# Side-chain replacements in a minibinder against a Stenotrophomonas protein

The target is a *Stenotrophomonas ginsengisoli* protein annotated as an integron protein, possibly a single domain of it. Its binding site consists of strands and flanking loops, and the binder is a helical protein of 88 residues.

Target sequence: MTCALTLLAACSSPAAAAPEAQPVWVGEQPDLDACGGLGQISGNGPQAVHAGPGNQHAVIARLQPGTPAWLCDSAGDGQWIGIVHADDPDQDCGVSVAVPTHQPYRGPCRSGWVRATAVQLLAG

Starting binder: GMSEEDRELVRAYSRFIKSAIFGIAMRGLTKGLIDEEGFEEILKEIMEAVNELEKILKKNGLYEKYKKNIKATLDYLVELLRKYKKKQ

In silico complex, binder last:
């Protein structure tokens, strides 16, 4: 009887919700650039960019080593870095200026999350 | 704390350094590097900006907080210069 009640409790558990995308935030310090650092993708091959900070989040891009990315956000005690990156060298992502509030990135470039080990600091 | 003048300089140098390195890295992936003469001059300008930023940080007691970042930037620039000269 105890096992049947345990099985009923397990069977009645709600299905796990799919992990929601988590936006990359910018402008944490309103009098500084919207993204505080610049890095480049590192490693031996293309590195995954995730929709949120965790392996459970969908991969939304893959970036080659040497690709520059603005370093804007962090999560998971620094294990995940929120980045902004461009496809075009002349694209202005709007993160080299101050923004008025701490806010989700809404500019013309792409954003997402990489493992901290997949990015090397270059400046900032 | 840091004076408003020094804070503005730190902001300006940091912005210049990031923007310049972004341009170099993006062009290295999608286009050729700038010609030999222009590229070396741009690297010198960036290195000078890093040195000035370092001076301001030291003046304001912030060098220990940022010295790993400064080293990372200088190491990257030195590596770029070495690679560029080897192509000659």
């Amino acid at each position: 009887m105890t096992c049947a009640l345990t099985l009923l409790a397990a069977c009645s558990s709600p299905a796990a919700a799919a992990p929601e995308a988590q936006p990359v935030w910018v402008g944490e310090q309103p009098d500084l650039d919207a993204c505080g650092g610049l890095g480049q993708i590192s490693g031996n091959g293309p590195q995954a960019v995730h929709a949120g900070p965790g392996n459970q989040h969908a991969v939304i891009a893959r970036l080659q080593p040497g690709t520059p990315a603005w370093l804007c956000d962090s999560a998971g005690d620094g294990q995940w870095i929120g980045i902004v990156h461009a496809d075009d060298p002349d694209q202005d992502c709007g993160v080299s200026v101050a923004v008025p509030t701490h806010q989700p990135y809404r500019g013309p470039c792409r954003s997402g999350w990489v493992r901290a080990t997949a990015v090397q600091l270059l400046a900032g | 704390g840091m004076s408003e003048e020094d804070r503005e300089l730190v902001r300006a140098y940091s912005r210049f350094i990031k923007s310049a390195i972004f341009g170099i890295a993006m062009r290295g992936l999608t286009k050729g590097l700038i010609d030999e003469e222009g590229f070396e001059e741009i690297l010198k300008e960036i290195m000078e900006a890093v040195n000035e930023l370092e001076k301001i940080l030291k003046k304001n007691g912030l060098y220990e907080k940022y010295k790993k970042n400064i080293k990372a930037t200088l190491d990257y620039l030195v590596e770029l210069l070495r690679k560029y000269k080897k192509k000659q």

The target's strands present L38, P68, W70 and L121 to A123, while its loops supply D31, D33, D88, P89, S96 and the terminal G124. The binder meets them with helices 1 and 3.

All structures and binding changes here come from computation, not experiment. Each variant is compared with the working design, the best one up to that point. Replacements always name binder residues.

## N69P

For N69P, the model expects binding to hold. In helix 3, N69 packs against target L121 and hydrogen-bonds to the G124 backbone, whereas proline only grazes this stretch. New contacts from binder A72 and the T73 backbone may compensate. The working design keeps N69.

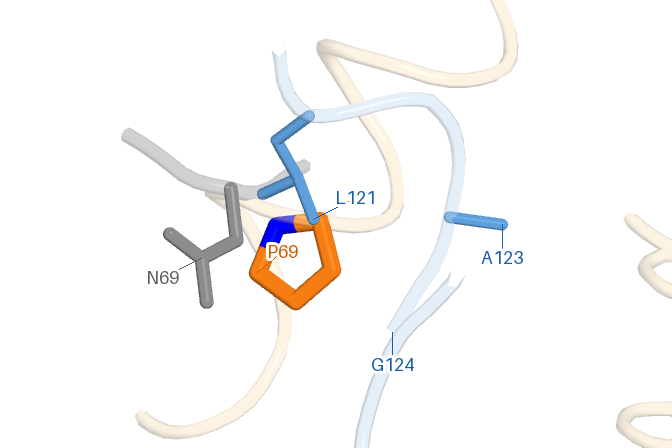
N69P near target L121, A123 and G124, with the old side chain gray, the new one orange and target residues blue. Here and below, any dashes link polar atoms that lie close in one sampled model; the description keeps to bonds found in a majority of the models.

## Y76H

The Y76H replacement sharply reduces predicted affinity. Both rings rest against target L122 from helix 3, so the contacts explain little. Histidine is smaller and more polar, and may cover the leucine less well. Y76 stays.

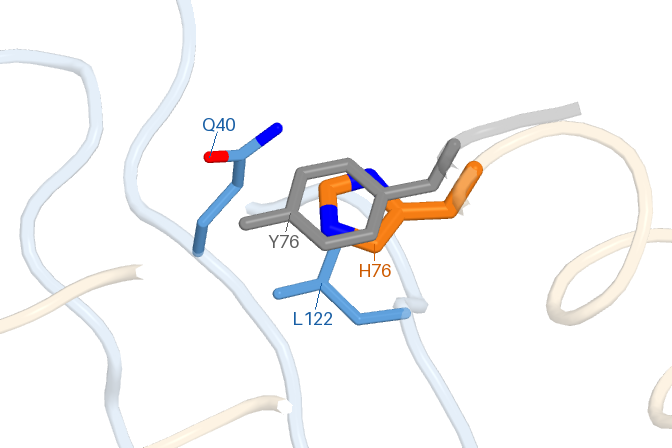
Y76H beside target Q40 and L122.

## K31V

The binder carrying K31V matches the working design in modelled binding. Neither side chain makes steady contact with the target from this helix 1 position, which probably explains the tolerance. K31 stays.

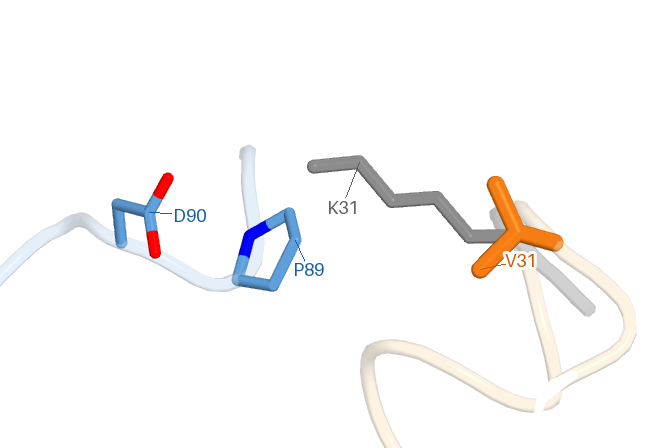
K31V with target P89 and D90.

## M26E

For M26E, the model expects binding to fall steeply, and it finds no reliable pose. In helix 1, M26 lies against target P68, D88 and P89. Glutamate would put a negative charge against proline rings and near an aspartate, a likely mismatch. M26 stays.

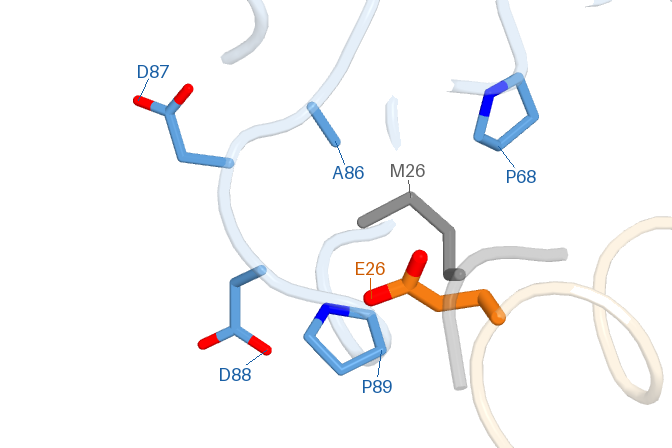
M26E laid onto the earlier pose, near target P68, D88 and P89.

## Y76L

The Y76L replacement greatly lowers predicted affinity and leaves the pose uncertain. Leucine is nonpolar but lacks the broad ring that tyrosine sets against target L122, so hydrophobicity alone appears insufficient. It is not adopted.

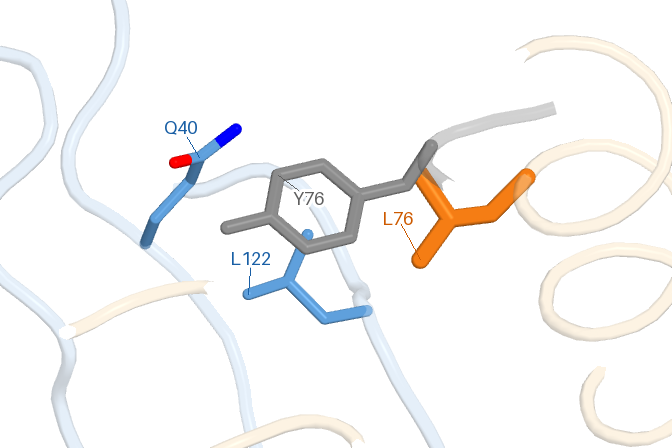
Y76L beside target Q40 and L122.

## K18N

With K18N, the binder falls far below the working design in computed binding and has no dependable pose. From helix 1, K18 forms a salt bridge with target D33, hydrogen-bonds to the C35 backbone and packs along G37, L38 and A123. Asparagine probably lacks the reach, as well as the charge, to substitute. K18 stays.

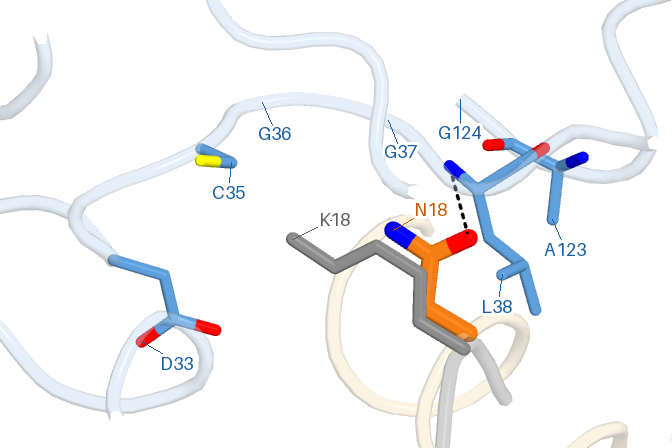
K18N among target D33, C35, G37, L38 and A123.

## K18F

For K18F, the model expects a large drop in binding, again without a trustworthy pose. Phenylalanine offers nonpolar surface but can form neither lysine's salt bridge nor its hydrogen bond, and its ring may fit poorly. The working design is unchanged.

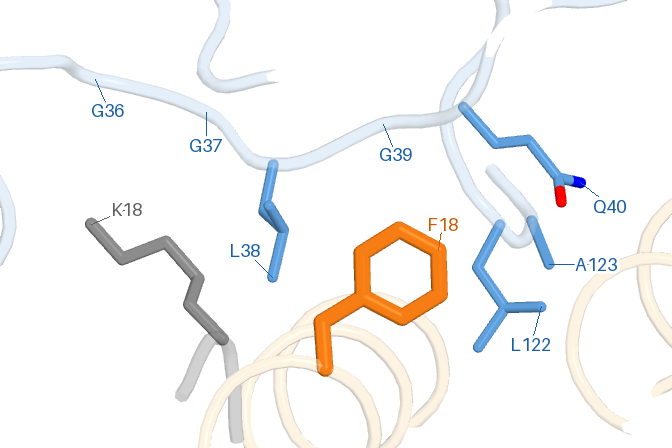
K18F near target G37, L38 and A123.

## F22Y

The F22Y replacement enhances predicted affinity. Tyrosine keeps this helix 1 position against target L38, P68 and W70. Elsewhere, binder R11 gains contact with target L32, and M26 loses contact with D88. The added hydroxyl may suit the patch's polar rim, but no new hydrogen bond accounts for the gain. This variant becomes the working design.

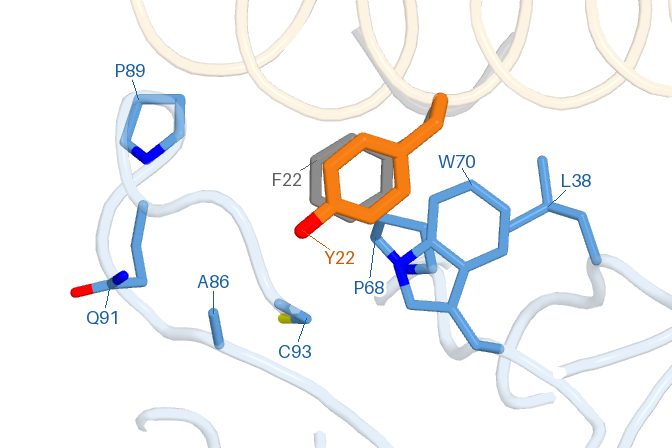
F22Y against target L38, P68 and W70.

## R7L, A25L and Y76D

The binder carrying R7L, A25L and Y76D is predicted to underperform the working design by a wide margin, with no reliable pose. R7L removes a helix 1 salt bridge to target D31, A25L adds bulk against P68, and Y76D puts a charge where a ring covered L122. Any of these could contribute, and none is kept.

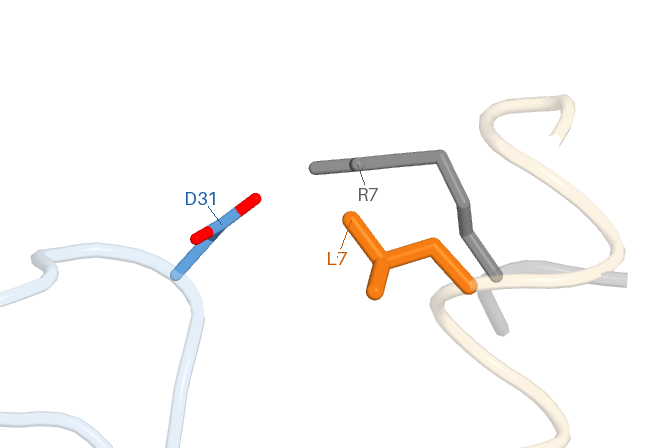
R7L laid onto the earlier pose, near target D31.

## Y76L in the Y22 background

For Y76L, now alongside Y22, the model expects binding to fall. This time leucine is placed against target L122, as tyrosine is. Retaining that contact is apparently not enough, which again suggests that the larger ring matters. Y76 stays.

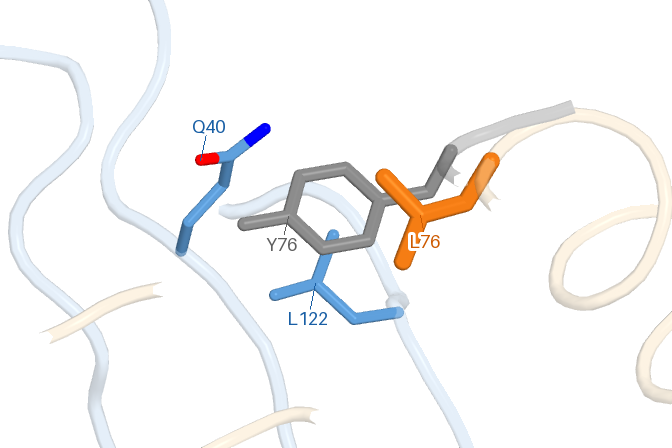
Y76L in the Y22 background, beside target Q40 and L122.

## R7Y, K31F and T73M

Together, R7Y, K31F and T73M strongly reduce predicted affinity. Y7 gives up the salt bridge to target D31, while F31 gains packing on P89. In helix 3, M73 loses threonine's hydrogen bond to the L122 backbone and only brushes the strand. Binder K18 and N69 also lose hydrogen bonds. The lost polar contacts may outweigh the gains, though no replacement is isolated. All are discarded.

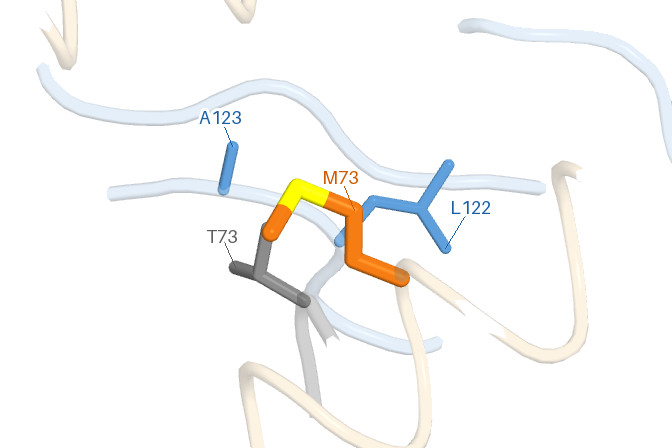
T73M beside target L122 and A123.

## S14R, S19K and N69P

The binder carrying S14R, S19K and N69P outperforms the working design in modelled binding. In helix 1, R14 hydrogen-bonds to the target G124 backbone, which serine did not reach, and K19 packs against S96, which serine only grazed. P69 rests on G124 without asparagine's hydrogen bond, and binder T73 adds a backbone-to-backbone bond with target L122.

N69P alone was predicted to be neutral in the starting binder, so the longer, positive side chains may be helping on this acidic target, but their individual effects are unresolved. All three enter the working design.

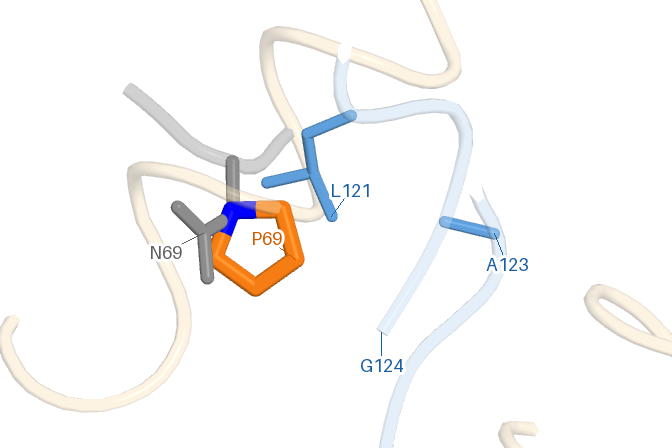
N69P near target L121, A123 and G124.

## R11Q

For R11Q, the model expects binding to stay level. Glutamine loses the hydrogen bond from helix 1 to the target D31 backbone but still packs against L32, suggesting that this bond is dispensable. R11 stays.

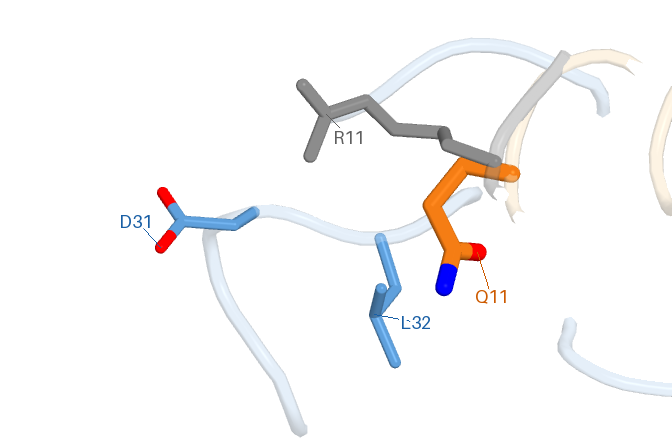
R11Q beside target D31 and L32.

## R7Y, K68M and T73Y

The combination of R7Y, K68M and T73Y cuts predicted affinity sharply. Position 7 now has no steady contact with either side chain, and M68 loses lysine's faint touch on target L121. Y73 packs against A123 but forfeits threonine's side-chain and backbone hydrogen bonds to L122, while binder K18 loses its bond to C35. Disrupted pairing with the strand is a plausible cause, though not tested alone. None is kept.

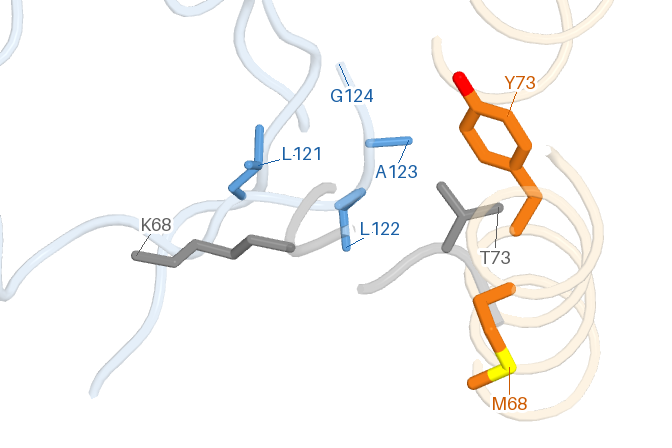
T73Y and K68M along target L121 to G124.

## R14A, K19N and Y22R

With R14A, K19N and Y22R, the binder trails the working design in computed binding. A14 loses the hydrogen bond to target G124, and N19 trades packing on S96 for a hydrogen bond. R22 bonds to the D88 and P89 backbones and still touches L38 and W70, but leaves P68. Binder I21 and A25 also lose packing, so the new bonds may not repay the weaker nonpolar fit. The working design stands.

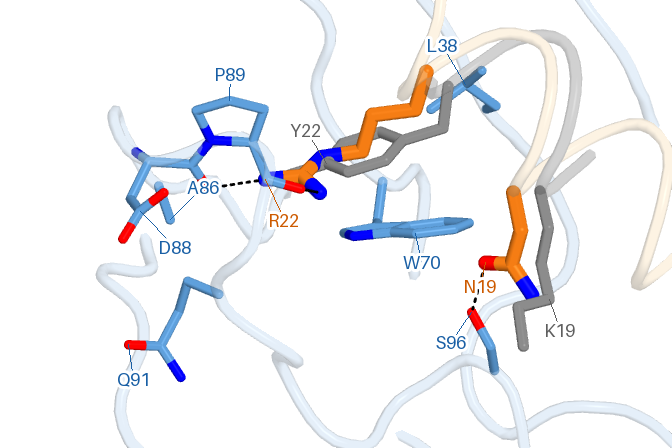
Y22R and K19N with target L38, W70, D88, P89 and S96.

## I21Y

For I21Y, the model expects binding to drop heavily and gives no convincing pose. In helix 1, I21 packs against target L38 and L122, where a longer, rigid tyrosine probably has too little room. I21 stays.

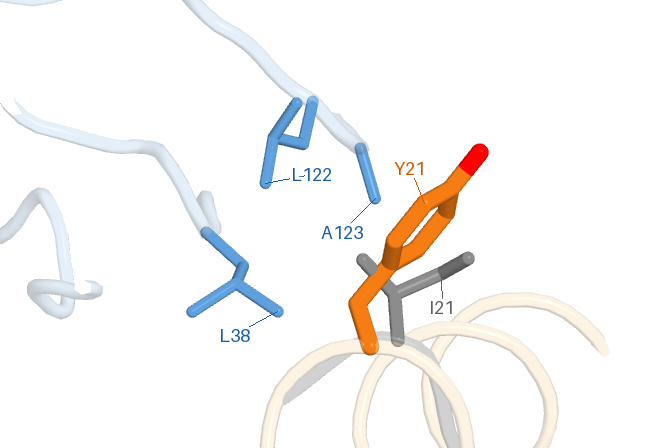
I21Y beside target L38, L122 and A123.

## R7S, K18R and K19Y

The set R7S, K18R and K19Y greatly reduces predicted affinity, and the pose is unresolved. R7 has no steady contact to lose, whereas K19 packs against target S96. Arginine preserves the charge of K18, but its broad tip may not fit by target D33 and C35. That agrees with the earlier losses at position 18, although the other replacements could contribute. None is adopted.

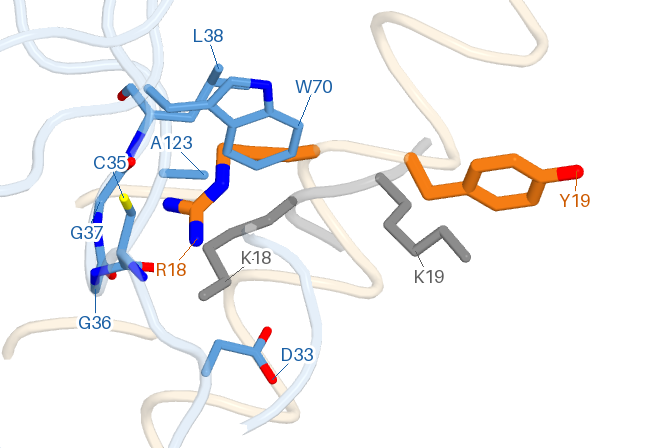
K18R and K19Y laid onto the earlier pose, with target D33, C35, G37 and W70.

## The final design

The best design carries S14R, S19K, F22Y and N69P. It is predicted to bind better than the starting binder, with a confidently modelled interface.

Final binder: GMSEEDRELVRAYRRFIKKAIYGIAMRGLTKGLIDEEGFEEILKEIMEAVNELEKILKKNGLYEKYKKPIKATLDYLVELLRKYKKKQ

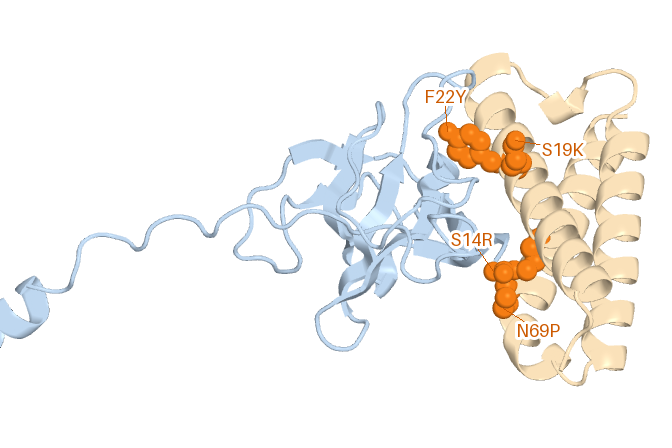
The final complex, with the target pale blue, the binder pale orange and side chains that differ from the start as orange spheres.

## What the target asks of a binder

The predictions favor a closely fitted nonpolar center on helix 1: compact I21 against target L38 and L122, an aromatic ring at 22 against L38, P68 and W70, and uncharged M26 against P68 and P89. Tyrosine is preferred to phenylalanine at 22. Next to this center, they favor lysine at 18, reaching target D33 and C35. Binder R15 also pairs with D33, though it is never varied.

On helix 3, the predictions favor tyrosine at 76 over target L122 and hydrogen bonding from T73 to that residue's backbone. Long, positive side chains at 14 and 19 are favored together with P69. Binder positions 11, 31 and 69 each tolerate the single replacement tried.

The changes to avoid, by these predictions, are asparagine or phenylalanine at 18, a large ring at 21, an acid at 26 and smaller side chains at 76. Arginine at 18 or 22 and bulk at 25 or 73 are also suspect, but that evidence comes only from combined replacements.